The target is a GIY-YIG nuclease family protein from the bacterial order Hyphomicrobiales, possibly a single domain of it. Its binding site is a largely helical surface, bordered by loops, that mixes hydrophobic and positively charged side chains. The binder is a 116-residue nanobody, numbered sequentially along its chain rather than by an antibody scheme. Every structure and every effect on binding here comes from computation, not experiment.

Target sequence: MFLDHDQFKPAAEMRLGRDKSSIRVTVTDPKVCELCEAVYVWITADGKPVRIGTCGASAGKRLLSYPGYINRSLAGHGGATPKWEALKWLGLLTAHGMLTAVVHQPEPALTAAGLIRPCLDIERRLIRQHRPLLNRSRQ

Starting nanobody: QVQLQESGGGLVQPGGSLRLSCAASGDISRIAFMGWYRQSPGKQRELVATIFRNGKTDHVYSVKGRFTISRENAKNAWYLQMNSLKPEDTGVYYCHALLRTADESWGQGTQVTVSS

Predicted starting complex, target first:
């Protein structure tokens, strides 16, 4: 068991584009995509985390941003996603057919800075625990 | 588990050619794609070329037209044909596999030196 399935809800899917040289993301649960201040994880069909991140205003907005950065990089343009990472996204999708985004919105905790959902702490701990392929800072 | 072993590195003059080989063993059916990376002294490892299971290839701009990645399925081997070599191509070349499990495997590296 890689993730606690009771805590994470499916929100979106990533698949190859029709040209098999690009990727696309579709929403599978609009209510989960409306969640703010949440942790998201891209997983394989058998539940292995391959990318962990956080969202602020909208999980859907964050998840739907992935095709833009990846496809720009696959097309040879510059940007936040390096070519070696974009190729790993493409390679996983070629092998699996799809990846699923699952989302967890943590309960707020009272801190010295007020009520805070501890998304960054959760993200950091999950990245340390799982060492996802696509969270590594080097090729 | 997949194990990778590179060979074919060496010393060559500018303008020359080398062919690197990568032999794979173990659970080879799990390989989603293969790639070649290189690392110059004091620099980060960088991608050179990738070949996907369906045969599609991709080369970084700096080597496009000079390097060609290929595979020989019967031998479970991958190759990097390097032509028109330049001094900036000097480095340790690593074979890389991305597995369907989202795990990676790396070879030990083979030295390529391009010098007069």
């Amino acid at each position: 068991m890689f993730l606690d399935h009771d805590q994470f809800k499916p929100a979106a899917e990533m698949r190859l584009g029709r040209d098999k040289s690009s990727i696309r993301v579709t929403v599978t649960d609009p209510k989960v995509c409306e969640l703010c201040e949440a942790v998201y994880v891209w997983i394989t069909a058998d539940g292995k985390p391959v990318r962990i991140g956080t969202c602020g205003a909208s999980a859907g907005k964050r998840l739907l941003s992935y095709p833009g950065y990846i496809n720009r990089s696959l097309a040879g343009h510059g940007g936040a996603t390096p070519k070696w990472e974009a190729l790993k996204w493409l390679g996983l999708l070629t092998a699996h057919g799809m990846l699923t985004a699952v989302v967890h919105q943590p309960e707020p905790a009272l801190t010295a800075a007020g009520l805070i959902r501890p998304c960054l702490d959760i993200e950091r701990r999950l990245i340390r625990q799982h060492r996802p392929l696509l969270n590594r800072s080097r090729q | 588990q997949v194990q990778l072993q590179e060979s074919g590195g060496g010393l060559v003059q500018p303008g020359g050619s080398l062919r690197l080989s990568c032999a794979a063993s173990g659970d080879i059916s799990r390989i989603a794609f293969m790639g070649w990376y290189r690392q110059s002294p004091g620099k980060q490892r960088e991608l050179v070329a990738t070949i996907f299971r369906n045969g599609k290839t991709d080369h970084v701009y700096s080597v496009k037209g000079r390097f060609t990645i290929s595979r020989e399925n019967a031998k479970n081997a991958w190759y990097l044909q390097m032509n028109s070599l330049k001094p900036e191509d000097t480095g340790v070349y690593y074979c890389h596999a991305l597995l369907r499990t989202a795990d990676e495997s790396w070879g030990q590296g083979t030295q390529v030196t391009v010098s007069s």

At the start, the nanobody's Phe33 (CDR1) and Phe52 (CDR2) lie against the target helix carrying Leu87 and Gly91, while CDR3 reaches the target's Lys48, Lys88 and Leu133. Each variant makes one or two swaps in the reference, the best design so far.

The first variant pairs F52Y with D58N in CDR2, and its predicted binding trails the reference by a wide margin. No reliable bound structure emerges. Phe52 had rested on the target's Leu87, Leu90 and Gly91, and Asp58 had formed a salt bridge with its Lys83. Adding a hydroxyl to a hydrophobic patch could be costly, as could removing that charge.

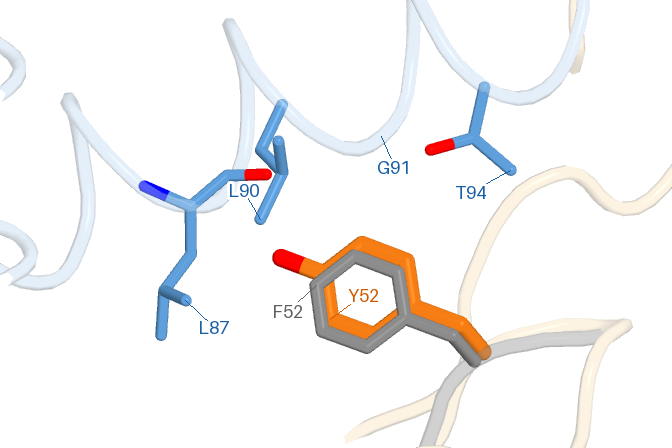
F52Y overlaid on the reference pose near the target's Leu87, Leu90 and Gly91, with the old side chain gray, the new one orange and target residues blue. These views use one predicted model apiece and draw its polar contacts as dashes; only those that persist from model to model count as bonds in the text.

With F52M alone, the modelled interaction is preserved, and the reference stays. Methionine keeps the target's Leu90 and Gly91 but lets go of Leu87. A flexible hydrophobic side chain can apparently stand in for the ring.

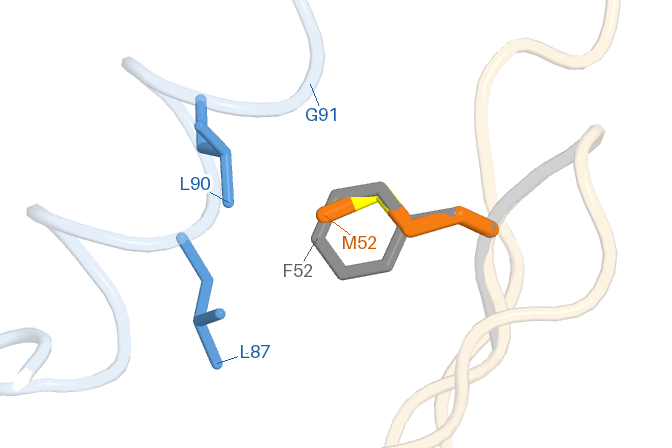
F52M beside the target's Leu87, Leu90 and Gly91.

Combining K56F in CDR2 with R100A in CDR3 gives what is predicted to be a stronger binder, and it becomes the reference. Lys56 had hydrogen-bonded to the target's Ser21, whereas phenylalanine lies against Ser21 and Leu90. Ala100 gives up arginine's contact with the target's Ala95 but keeps the backbone hydrogen bond to its His96. Both swaps remove positive charge near a lysine-rich surface, so either may help.

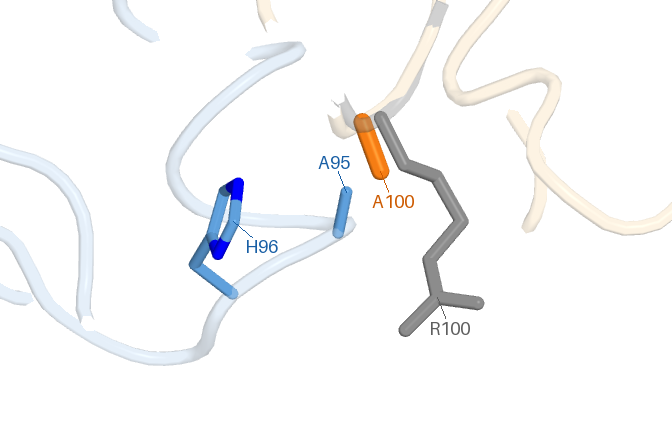
R100A next to the target's Ala95 and His96.

Next come A100Q and D103Y in CDR3, and the computed result is a loss of binding. Gln100 holds the same backbone bond as alanine. Tyr103 trades a salt bridge with the target's Lys48 for a hydrogen bond and packing. The nanobody's Thr101 also loses its backbone bond to Lys48, and its Leu98 leaves the target's Gly91, which suggests the loop is unsettled.

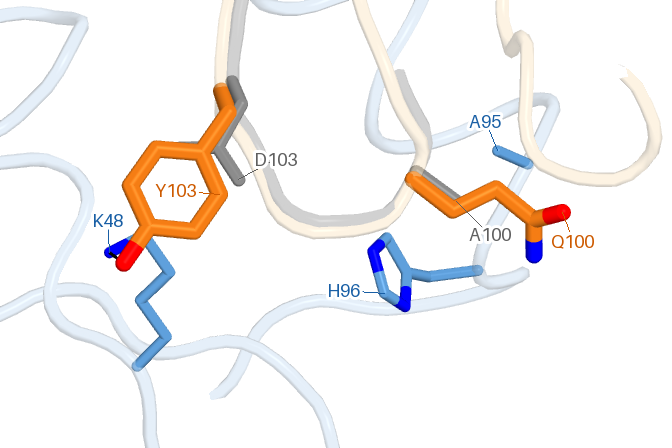
A100Q and D103Y with the target's Lys48, Ala95 and His96.

When F33D plus T101I is set against the reference, its predicted binding proves far inferior. The complex cannot be modelled with confidence. Phe33 had covered the target's Leu87, Lys88 and Gly91, where aspartate would probably pay heavily for shedding its water. Thr101 had bonded to the target's Lys48 through its backbone, but isoleucine's bulk could still disturb CDR3.

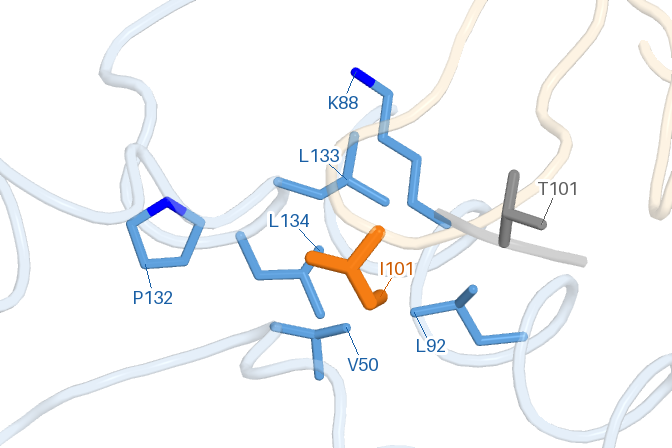
T101I overlaid on the reference pose, near the target's Val50, Leu92 and Leu133.

With F52Y and A102D together, affinity is expected to fall sharply. Again there is no trustworthy pose. In CDR3, Ala102 had nestled against the target's Lys48 and Leu133, and aspartate would put a charge beside that leucine. Tyr52 has now appeared in two large losses, which makes it suspect, though it is never tested alone.

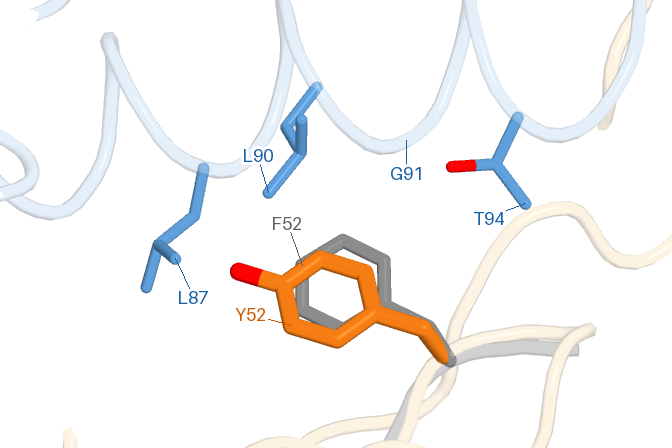
F52Y overlaid on the reference pose, facing the target's Leu87, Leu90, Gly91 and Thr94.

Predicted binding by the F33L variant far surpasses the reference, and the swap is carried forward. Leucine only grazes the target's Leu87, Lys88 and Gly91, where phenylalanine sat firmly. Meanwhile the framework's Leu47 gains contact with Leu87, and the nanobody's Leu98 loses Gly91. The contacts alone don't explain so large a gain. Perhaps a smaller hydrophobic side chain lets the surrounding surfaces settle together.

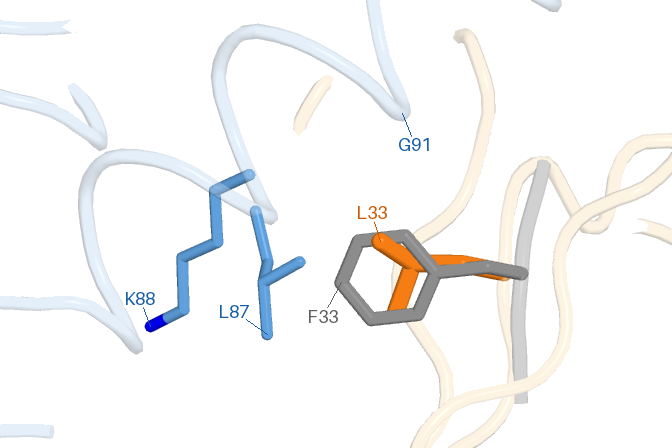
F33L facing the target's Leu87, Lys88 and Gly91.

In the I28V variant, the computed interaction is essentially unchanged, so the reference stands. Neither isoleucine nor valine at this CDR1 position touches the target consistently, which probably explains the indifference.

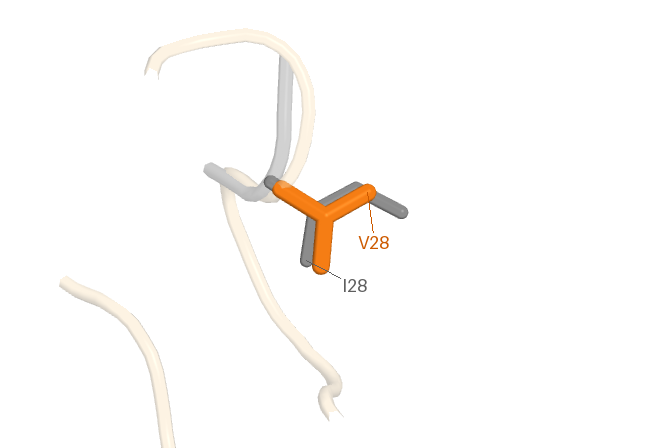
I28V, with no target residue close enough to draw.

The variant carrying L98R and T101Y in CDR3 is predicted to be a much weaker binder. It finds no convincing bound arrangement. Leu98 had fitted among the target's Lys88, Leu92 and Leu133, where arginine would bring a positive charge into a hydrophobic patch beside a lysine. Tyrosine also adds bulk at 101, so the blame cannot be divided.

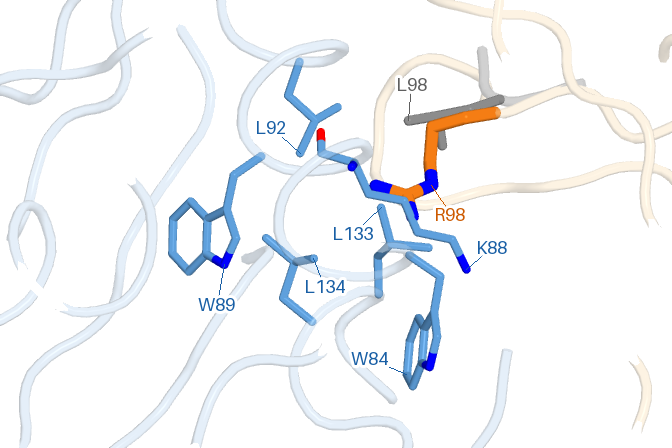
L98R overlaid on the reference pose, among the target's Trp84, Lys88, Leu92 and Leu133.

For F56Y with D58E, the predicted consequence is weaker binding. In the current reference Phe56 leans on the target's Lys20, while tyrosine merely brushes Ser21. Glu58 keeps aspartate's salt bridge to the target's Lys83 and its contact with Leu87, and the nanobody's Leu47 gains a backbone bond to the target's Gln139. The lost packing may matter, or the longer acid may fit less comfortably.

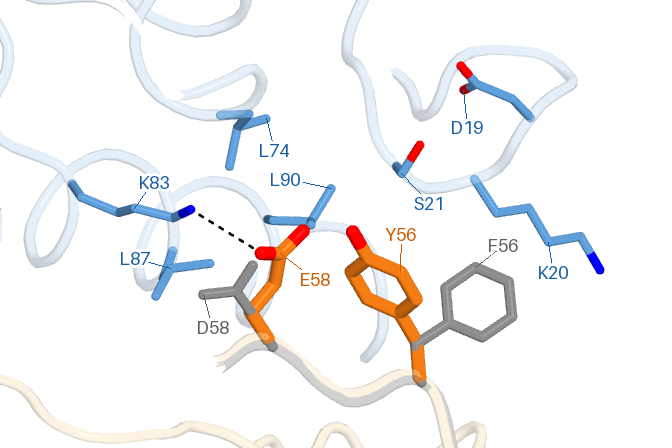
D58E and F56Y with the target's Lys20, Ser21, Lys83 and Leu87.

Pairing F52H with H96D, a swap of the nanobody's own His96 in CDR3, leaves modelled binding far inferior. Asp96 forms a salt bridge with the target's Lys88, which histidine hardly reached. However, the more polar His52 keeps only Leu90, losing Leu87 and Gly91. Packing shifts elsewhere too: the nanobody's Leu33 and Thr50 gain contacts, while Leu47, Arg53 and Ala102 lose them. A new salt bridge is evidently no guarantee of improvement.

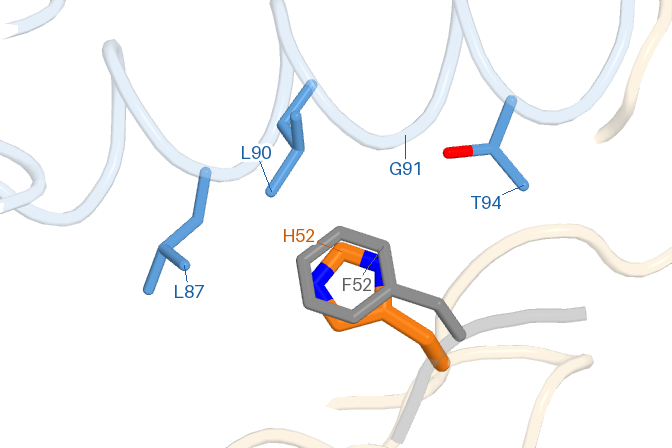
F52H against the target's Leu87, Leu90, Gly91 and Thr94.

With F56W and D103E, affinity is expected to increase, and this variant becomes the reference. Where phenylalanine met the target's Lys20, tryptophan spreads across Asp19, Lys20, Leu90 and Thr94, linking a loop to the helix. Glu103 loses the salt bridge and scarcely touches the target's Lys48. The broad ring is the likelier source of the gain, although neither swap is isolated.

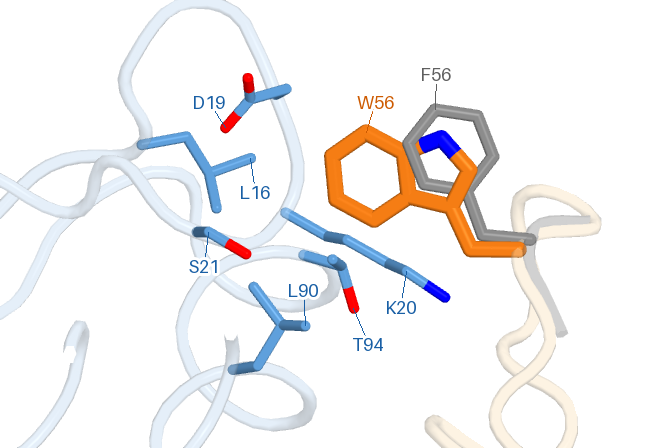
F56W among the target's Asp19, Lys20, Leu90 and Thr94.

Computed binding by the R53S and W56L variant resembles that of the reference, which is kept. Leucine replaces tryptophan's wide footprint with a contact to the target's Ser21. Nearby in CDR2, Ser53 lightly touches the target's Thr94 and Ala95, where arginine had no steady partner, and Asn54 picks up Thr94. The framework's Trp106 leaves the target's Gln139. Gains and losses may cancel, so tryptophan does not look indispensable.

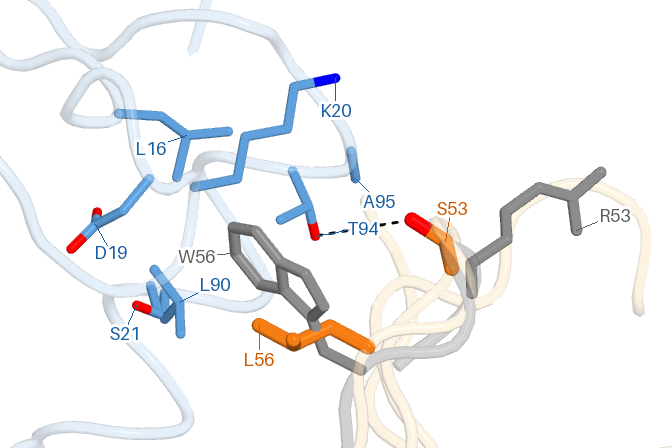
W56L and R53S near the target's Lys20, Ser21, Thr94 and Ala95.

In the variant with W56F and D58E, the modelled interaction is weakened. Phenylalanine meets the target's Lys20 and Ser21 but gives up Asp19, Leu90 and Thr94. Glu58 again keeps aspartate's partners. Both variants containing it fare worse, but both also lose packing at 56, so its role stays uncertain.

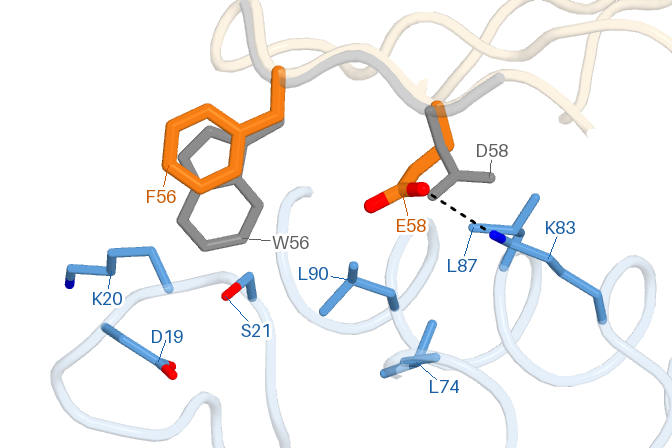
W56F and D58E with the target's Lys20, Ser21, Lys83 and Leu90.

Versus the reference, L98P with A102G is predicted to make a far weaker binder. No dependable complex is obtained. Leu98 and Ala102 had both pressed against the target's Leu133. Proline restricts the backbone and glycine loosens it, so the pair may distort CDR3 as well as remove hydrophobic surface.

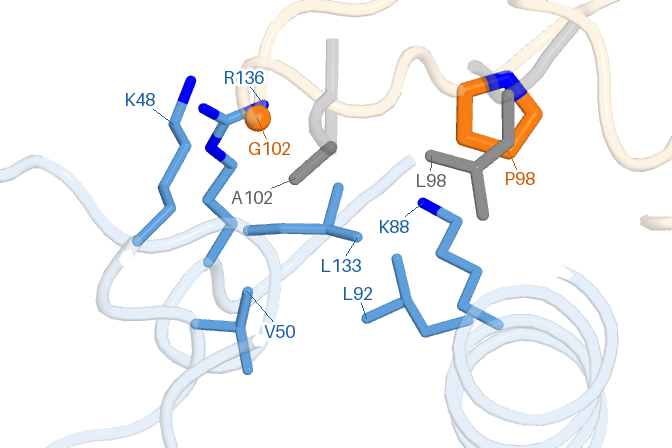
L98P and A102G overlaid on the reference pose, near the target's Lys48, Lys88, Leu92 and Leu133.

The best design overall carries F33L, K56W, R100A and D103E. It is predicted to bind far better than the starting nanobody, with a confidently modelled interface.

Final nanobody: QVQLQESGGGLVQPGGSLRLSCAASGDISRIALMGWYRQSPGKQRELVATIFRNGWTDHVYSVKGRFTISRENAKNAWYLQMNSLKPEDTGVYYCHALLATAEESWGQGTQVTVSS

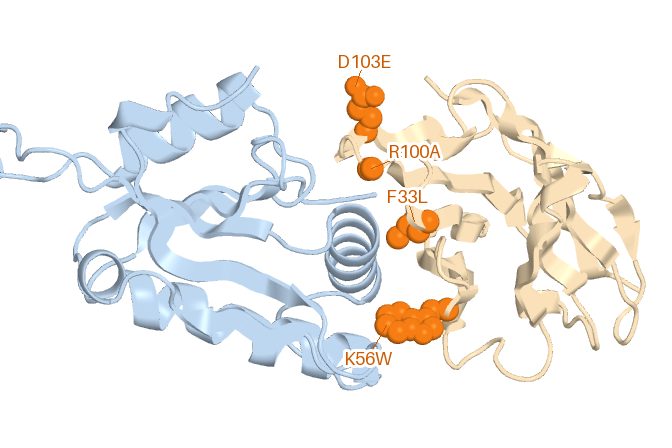
The final complex, with the target pale blue, the nanobody pale orange and side chains that differ from the start as orange spheres.

For this target, the predictions favor hydrophobic cover of its helix around Leu87, Leu90 and Gly91. On the nanobody, that means phenylalanine or methionine at 52, supported by Leu47, and leucine rather than phenylalanine at 33, the clearest single gain. Position 56 suits a hydrophobic side chain, with tryptophan reaching both the target's Lys20 loop and its helix. In CDR3, Leu98 and a small Ala102 cover the target's Leu133, while the backbones of Ala100 and Thr101 bond to its His96 and Lys48.

The modelled interface also keeps the nanobody's Asp58 paired with the target's Lys83, and Glu104 with its Lys88 and Arg136, while framework Tyr37 and Trp106 rest on its Gln139. The predictions argue against tyrosine or histidine at 52, charges at 33, 98 or 102, bulk at 101, and proline or glycine at 98 and 102. Those warnings all come from paired swaps, so none is pinned on a single residue.